Nanobody design against a cyanovirin-N domain protein from Pseudogymnoascus

The target is a cyanovirin-N domain-containing protein from an unclassified Pseudogymnoascus, and the binder is a nanobody, numbered sequentially along its chain.

Target sequence: MHFTGTALSLLLALPLPLANPCASGEIGIGYTVFTSIGTGPGGPGPTHVDSTIFADNCDTLDNAADRSNFCTASWSDGYGASCYENDALSVLVPGQLYFPCYKPSGNGLCGNFLFGHAQVFFCCQKLG

Starting nanobody: QVQLVESGGGSVQAGGSLRLSCAASGSISSFFLLAWFRQAPGKGREGVAVIVGKTLYADAVKGRFTISQDNAKNTLYLQMNSLKPEDTAMYYCAASRVDPRDGRLSLRDLMDYWGQGTQVTVSS

Predicted structure:
């Protein structure tokens, strides 16, 4: 008993541009939240929260599975975050430190999809 | 009003060292941010080292430059080792009382106080 159908029309009905929370050349840090899609016994699966480092176009640069705190997440080699009072202070990607970090003025959405969303909590500027 | 005055600039050969000093007319322990910037001819002013509870460095200077402060002397330092011709620039100290979590966008725009700058020239 698997999901079958042509419900892909929902993706084509999104008229709103997905506003990038961070300016060009910045990176974001926050979370990707999603629930597994399922019609099996017990209904939808559990909600997952991953810590995520985003490019300025909302592409995922790195992801730490099942980590709901990016200040303590275990990032891939060359990635990292430093925090001050649980807020992002700086973010490392391979070969580049980003500082300072700031809260985006909007809601920080990097995507909203049927069973989840991606959300930037801080945008970080290139140091140097 | 706080004044910042840089000293210690000059000319050195590549591979040499310099130590920059930034004397403050008031307590530097009251600032949330202390930083060194540099500006090469024809380029924008860029941050190279920051103190904000911890030390942060631009990738171009990491492992070669060290920022430090002496609160008793109200002085900020930049120790520059293994200097390269591309380090040639006017160097500025800067300070801010603003918490960067306040939604401010750039490190440069966060700075409340600037020194006049000191020239560093590295010859090959």
């Amino acid at each position: 008993m698997h999901f079958t159908g042509t419900a892909l029309s929902l993706l084509l009905a999104l008229p709103l541009p997905l506003a990038n929370p961070c300016a060009s050349g910045e990176i974001g840090i926050g979370y990707t939240v999603f629930t597994s899609i399922g019609t099996g016994p017990g209904g939808p699966g559990p909600t997952h929260v991953d810590s995520t480092i985003f490019a300025d176009n909302c592409d995922t640069l790195d992801n730490a599975a099942d980590r709901s705190n990016f200040c303590t997440a275990s990032w891939s080699d060359g990635y990292g975050a430093s925090c001050y009072e649980n807020d992002a202070l700086s973010v490392l990607v391979p070969g580049q430190l980003y500082f300072p970090c700031y809260k985006p003025s909007g809601n920080g959405l990097c995507g909203n999809f049927l069973f989840g969303h991606a959300q930037v909590f801080f945008c970080c500027q290139k140091l140097g | 009003q706080v004044q910042l005055v840089e000293s210690g600039g000059g000319s050195v050969q590549a591979g040499g060292s310099l130590r920059l000093s930034c004397a403050a007319s008031g307590s530097i322990s009251s600032f949330f941010l202390l930083a060194w910037f540099r500006q090469a001819p024809g380029k924008g002013r860029e941050g190279v080292a920051v103190i904000v509870g911890k030390t942060l460095y631009a990738d171009a200077v990491k492992g070669r430059f060290t920022i430090s402060q002496d609160n008793a002397k109200n002085t900020l330092y930049l120790q520059m080792n293994s200097l390269k011709p591309e380090d040639t620039a006017m160097y500025y100290c800067a300070a801010s009382r603003v918490d960067p979590r306040d939604g401010r966008l750039s490190l440069r725009d966060l700075m409340d106080y600037w020194g006049q700058g000191t020239q560093v020239t590295v010859s090959s």

Both the structures and the binding changes described here were computed by a model; none of them was measured in an experiment.

The first trial made the edit R97T in the starting nanobody, and predicted binding was essentially unchanged. Arg97 lies in CDR3, the longest of the three binding loops, but it had no lasting contact with the target, and neither did Thr97. Swapping a long, charged side chain for a small polar one therefore took nothing visible from the interface, which fits the flat result. The starting nanobody remained the best design so far.

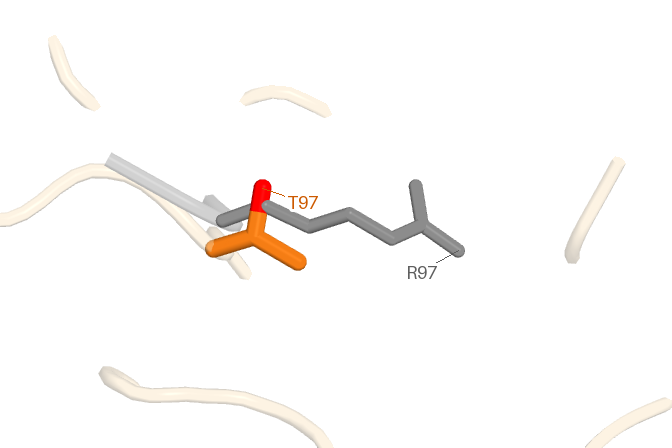
Close-up of R97T, with the old side chain in gray and the new one in orange; target residues would be blue, but none is close enough to be drawn. In every panel, a dashed line is a polar contact in that particular model; only those that persist from model to model count as bonds in the text.

The second trial tested L110P, also in CDR3, and the edit is predicted to be highly damaging. In the best design so far, Leu110 rested against the target's Pro100, one greasy surface against another. With Pro110 the model could not settle on a reliable placement of the nanobody, so no new contacts can be read. Proline is also nonpolar, so lost greasiness is an unlikely cause; its rigid ring may have disturbed the loop. The edit was dropped.

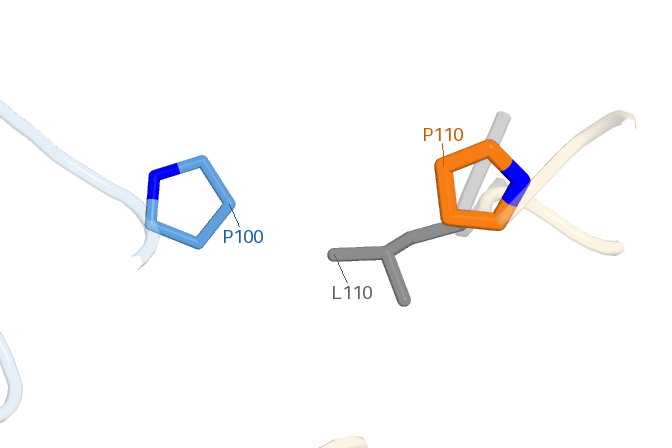
Close-up of L110P, the variant laid onto the earlier design's pose, with the target's Pro100.

Next came L33R, in CDR1, and it was far inferior by the score. Leu33 had been packed against the target's Phe99, a large aromatic residue. Arg33 left the model without a dependable pose. A likely reason is that a long, positively charged side chain is a poor replacement for a nonpolar one beside an aromatic ring. The starting nanobody was kept once more.

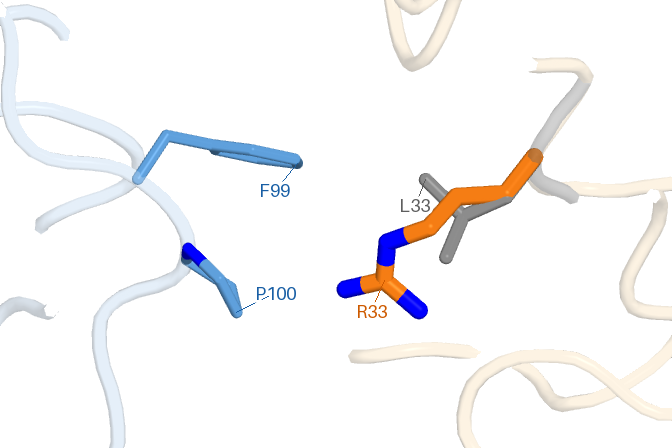
Close-up of L33R, the variant laid onto the earlier design's pose, with the target's Phe99 and Pro100.

The same position was then given a much gentler edit, L33I, which is predicted to be advantageous. Ile33 is as greasy as leucine and the same size, but branches closer to the backbone. Its contacts do not explain the gain: leucine's packing on the target's Phe99 was no longer steady with isoleucine in place. What the two trials at this position do show is that a nonpolar side chain was accepted where a charged one was not. L33I was carried forward as the best design so far.

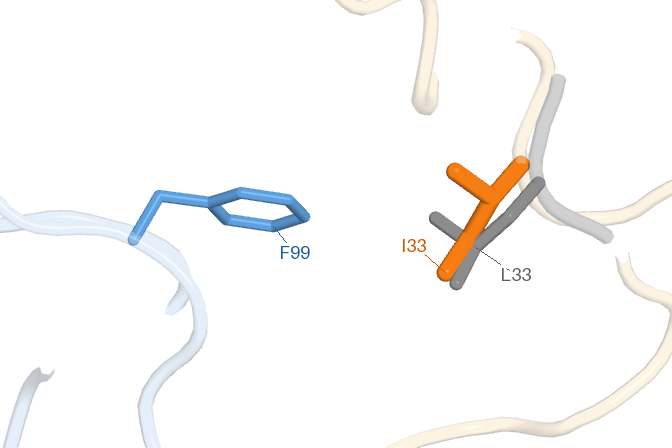
Close-up of L33I, with the target's Phe99.

In the fifth trial the edit was R101S, in CDR3, and it is predicted to destabilize the complex severely. Arg101 was among the busiest residues of the best design so far. Its side chain formed salt bridges with the target's Glu85 and Asp87, hydrogen-bonded to the backbone of Tyr84, and packed on Tyr84 and Asp87, while its backbone hydrogen-bonded to that of Lys103. With Ser101 the model no longer gave a trustworthy pose. Serine is short and uncharged, so it cannot replace the salt bridges to this acidic pair, and that is probably a large part of the loss. Arg101 stayed.

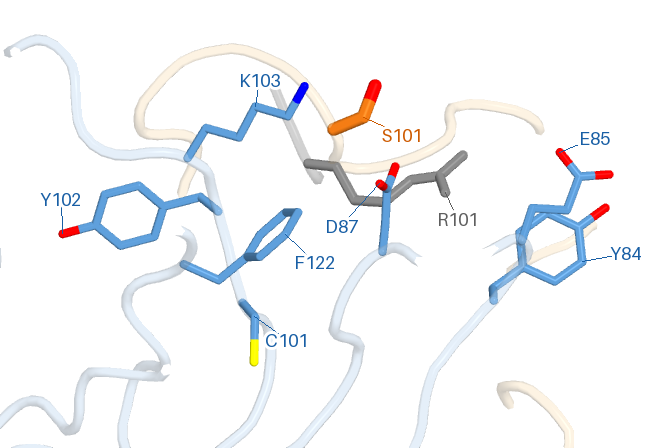
Close-up of R101S, with the target's Tyr84, Glu85, Asp87, Cys101, Tyr102, Lys103 and Phe122.

Y57W followed, in CDR2, and predicted binding was reduced. Tyr57 had only slight contact with the target's Leu97 and Leu127. Trp57 packed on Ser82 and Leu97, and three other binder residues gained contacts: Ile33 and Pro100 with the target's Phe99, and Asp59 with its Leu97. Against that, the binder's Leu56 lost its packing on Leu97 and Phe99. The bulkier tryptophan may have pushed its neighbor out of place, so that more contact at position 57 did not mean a better interface overall. The edit was not kept.

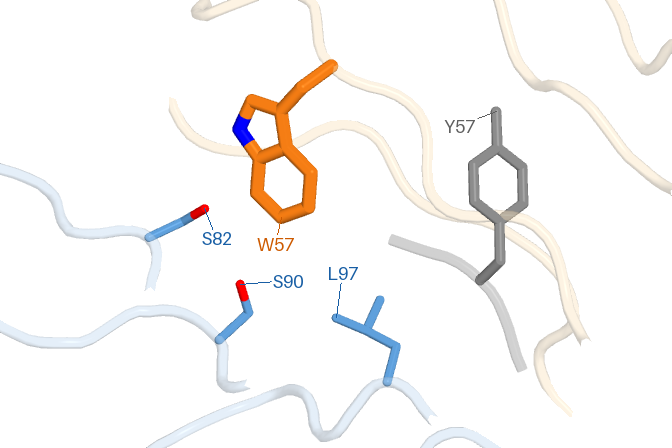
Close-up of Y57W, the old binder laid onto the new pose, with the target's Ser82, Ser90 and Leu97.

V98R, in CDR3, was superior by the score to the best design so far. Neither Val98 nor Arg98 held a steady contact with the target, so the interface offers no explanation for the improvement. The edit replaced a nonpolar side chain with a positively charged one, but nothing in the contacts shows how that helped. The best design so far now carried L33I/V98R.

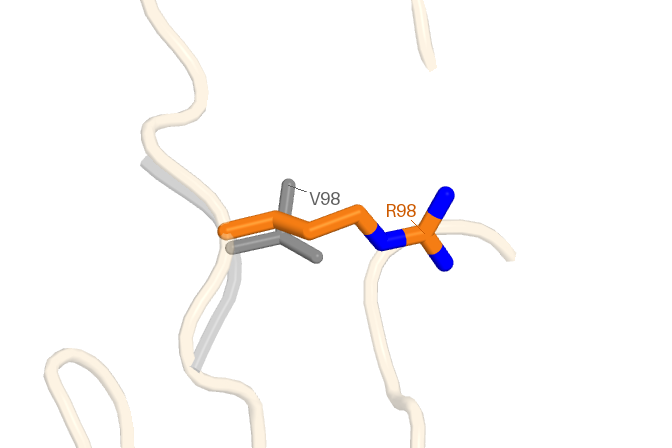
Close-up of V98R; no target residue is close enough to be drawn.

Trial eight made the edit P100V, in CDR3, and it is expected to hurt binding badly. The binder's Pro100 had packed against the target's own Pro100. Val100 is nonpolar too, yet it kept no firm contact there. Greasiness alone was evidently not enough at this position; proline's rigid shape may matter as well. The best design so far kept its proline.

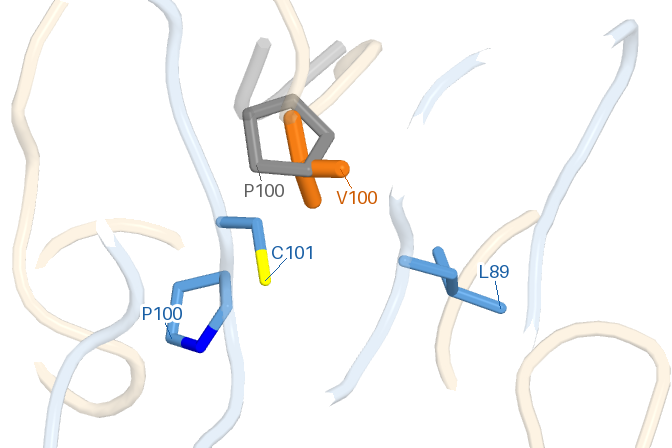
Close-up of P100V, with the target's Leu89, Pro100 and Cys101.

L56M, in CDR2, also reduced predicted binding by a wide margin. Leu56 packed on the target's Ser90, Leu97 and Phe99. Met56 still reached Leu97 and Phe99 but lost Ser90, while the binder's Glu46, in the framework, gained packing on Gly128. The loss of one contact seems small beside so large a drop. Methionine is longer and more flexible than leucine and may fill this spot less well, but the contacts explain the result only in part. Leu56 was retained.

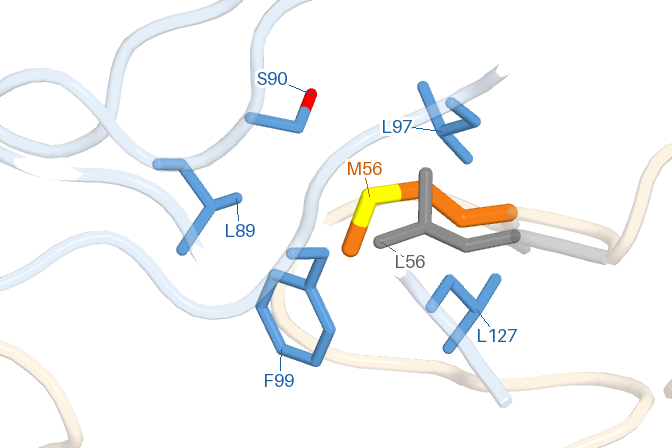
Close-up of L56M, with the target's Leu89, Ser90, Leu97, Phe99 and Leu127.

The tenth trial combined two edits, F32L/A58N, in CDR1 and CDR2, and the pair was inferior by the score. Phe32 had packed on the target's Tyr84, and Leu32 held no lasting contact. Ala58 had packed on Leu127, and Asn58 made only passing contact with Leu127 and Gly128. Losing an aromatic partner for Tyr84 and placing a polar side chain near Leu127 could each have contributed, but the trial cannot separate them. Neither edit was carried forward.

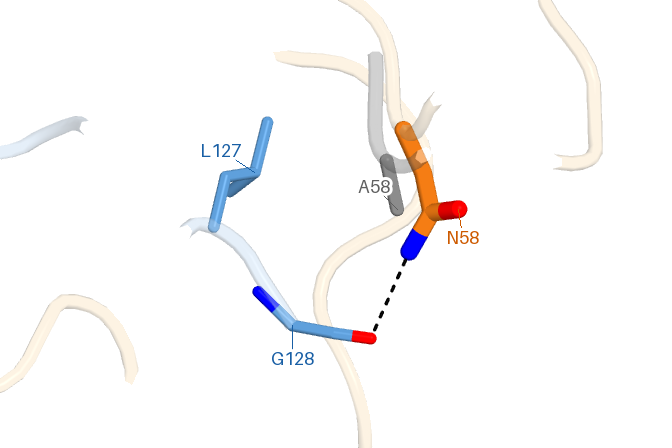
Close-up of A58N, with the target's Leu127 and Gly128.

V52A, in CDR2, is predicted to be tolerated, with binding about level with the best design so far. Val52 packed on the target's Leu89 and Phe99. The smaller Ala52 kept Phe99 and gave up Leu89. Alanine is still nonpolar, which may be why so little changed. With no gain to show, the edit was left out.

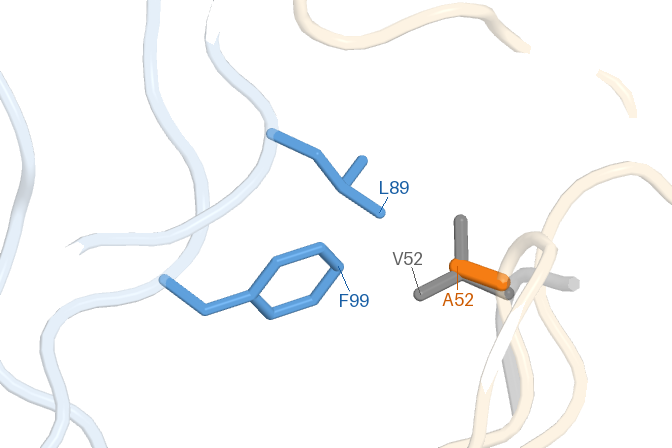
Close-up of V52A, with the target's Leu89 and Phe99.

Position 57 was then edited the other way, to a residue with no side chain, in Y57G, which is predicted to destabilize the complex. Tyr57's slight contacts with the target disappeared, and the surroundings shifted. The binder's Lys54 lost its hydrogen bond to Ser82, and Leu56 again lost Leu97 and Phe99. New packing of Phe32 on Leu89, Leu56 on Ser82 and Ala58 on Leu97 did not make up for this. Since tryptophan and glycine both disturbed Leu56, tyrosine may serve mainly to support its neighbors. Tyr57 stayed.

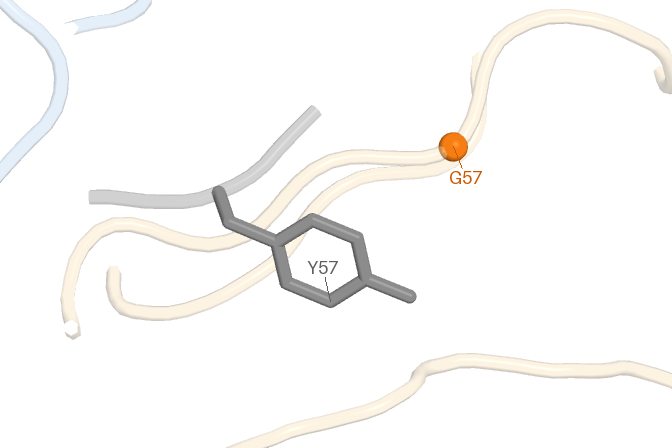
Close-up of Y57G, the old binder laid onto the new pose; no target residue is close enough to be drawn.

With L105G, in CDR3, predicted binding was again reduced. The hydrogen bond from this residue to the target's Gln125 is made by the binder's backbone, and it survived the edit. The listed contacts therefore do not account for the loss. Glycine makes a chain more flexible, so a less settled loop is one possible cause. Leu105 was kept.

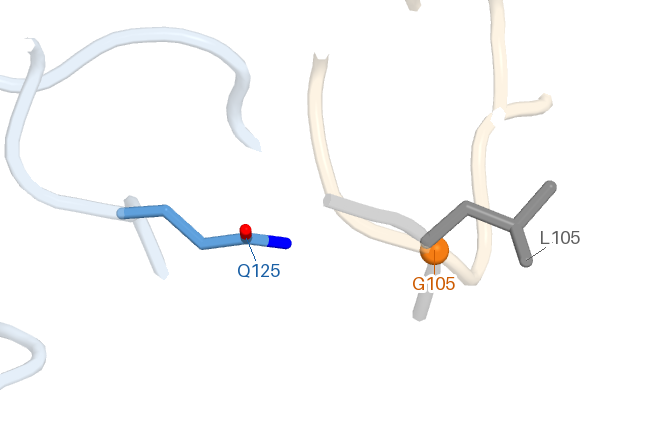
Close-up of L105G, with the target's Gln125.

G103S, in the same loop, is predicted to stabilize the complex. Both Gly103 and Ser103 touched the target's Tyr102 only lightly, so the difference lay next door. The binder's Asp102 gained a salt bridge with the target's Lys103, while Arg101 lost its hydrogen bond to the backbone of Tyr84. The new pairing of opposite charges may have outweighed that loss. G103S joined L33I/V98R in the best design so far.

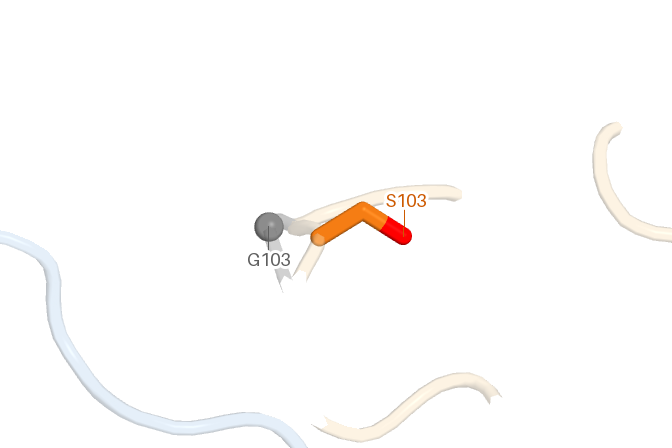
Close-up of G103S; no target residue is close enough to be drawn.

Another double edit, K54I/D112E, in CDR2 and CDR3, was expected to help, and it scored above the best design so far. Lys54 had hydrogen-bonded to the target's Ser82 and packed on it; Ile54 packed on Leu89 instead. Neither Asp112 nor Glu112, which carry the same charge, had a steady contact. A nonpolar side chain suits Leu89, so the change at position 54 is a plausible source of the gain, but the two edits were not tested apart. Both were carried forward.

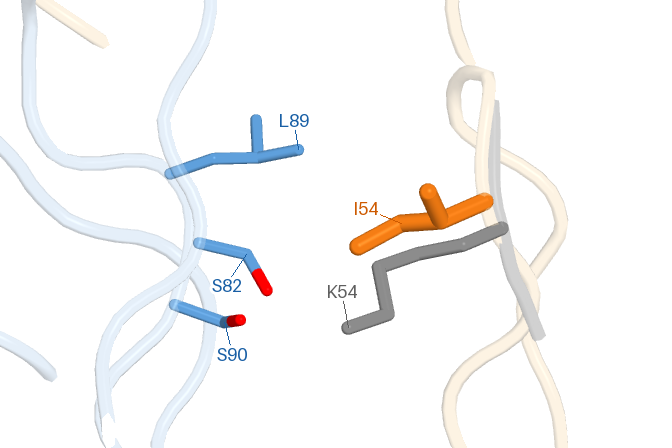
Close-up of K54I, with the target's Ser82, Leu89 and Ser90.

The overall best design is therefore the starting nanobody with L33I/K54I/V98R/G103S/D112E, and its predicted binding is far better than the start's.

Best design: QVQLVESGGGSVQAGGSLRLSCAASGSISSFFILAWFRQAPGKGREGVAVIVGITLYADAVKGRFTISQDNAKNTLYLQMNSLKPEDTAMYYCAASRRDPRDSRLSLRDLMEYWGQGTQVTVSS

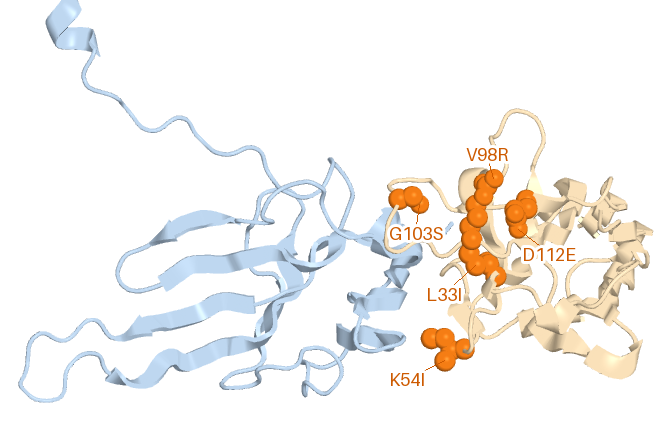
The whole complex, with the target in pale blue, the binder in pale orange, and the side chains that differ from the start as orange spheres.

Taken together, the predictions favor a binder that offers this target a mostly nonpolar surface with a few well-placed charges. The target's Leu89, Leu97, Phe99, Pro100 and Leu127 form the greasy part. Against them, Leu56, Leu110 and the binder's Pro100 are best left alone, since even nonpolar substitutes there were predicted to cost a great deal. Position 33 wants a nonpolar residue, with isoleucine ahead of leucine and arginine to be avoided. Position 52 accepts valine or alanine, and isoleucine at 54 looks promising, though it was tested only alongside D112E.

Arg101 is the key charged residue, facing the target's Glu85 and Asp87, and a short, uncharged replacement should be avoided. Asp102 can pair with the target's Lys103, as it did once Ser103 was in place. Tyr57 is worth keeping, since both a larger and a smaller residue were predicted to do worse, and so is Leu105, although its contacts do not show why. Phe32 and Ala58 are also safer unchanged, with the doubt that they were edited only together. Finally, V98R improved the prediction without touching the target, so positions outside the contact surface deserve testing too, even when the reason for a gain stays unknown.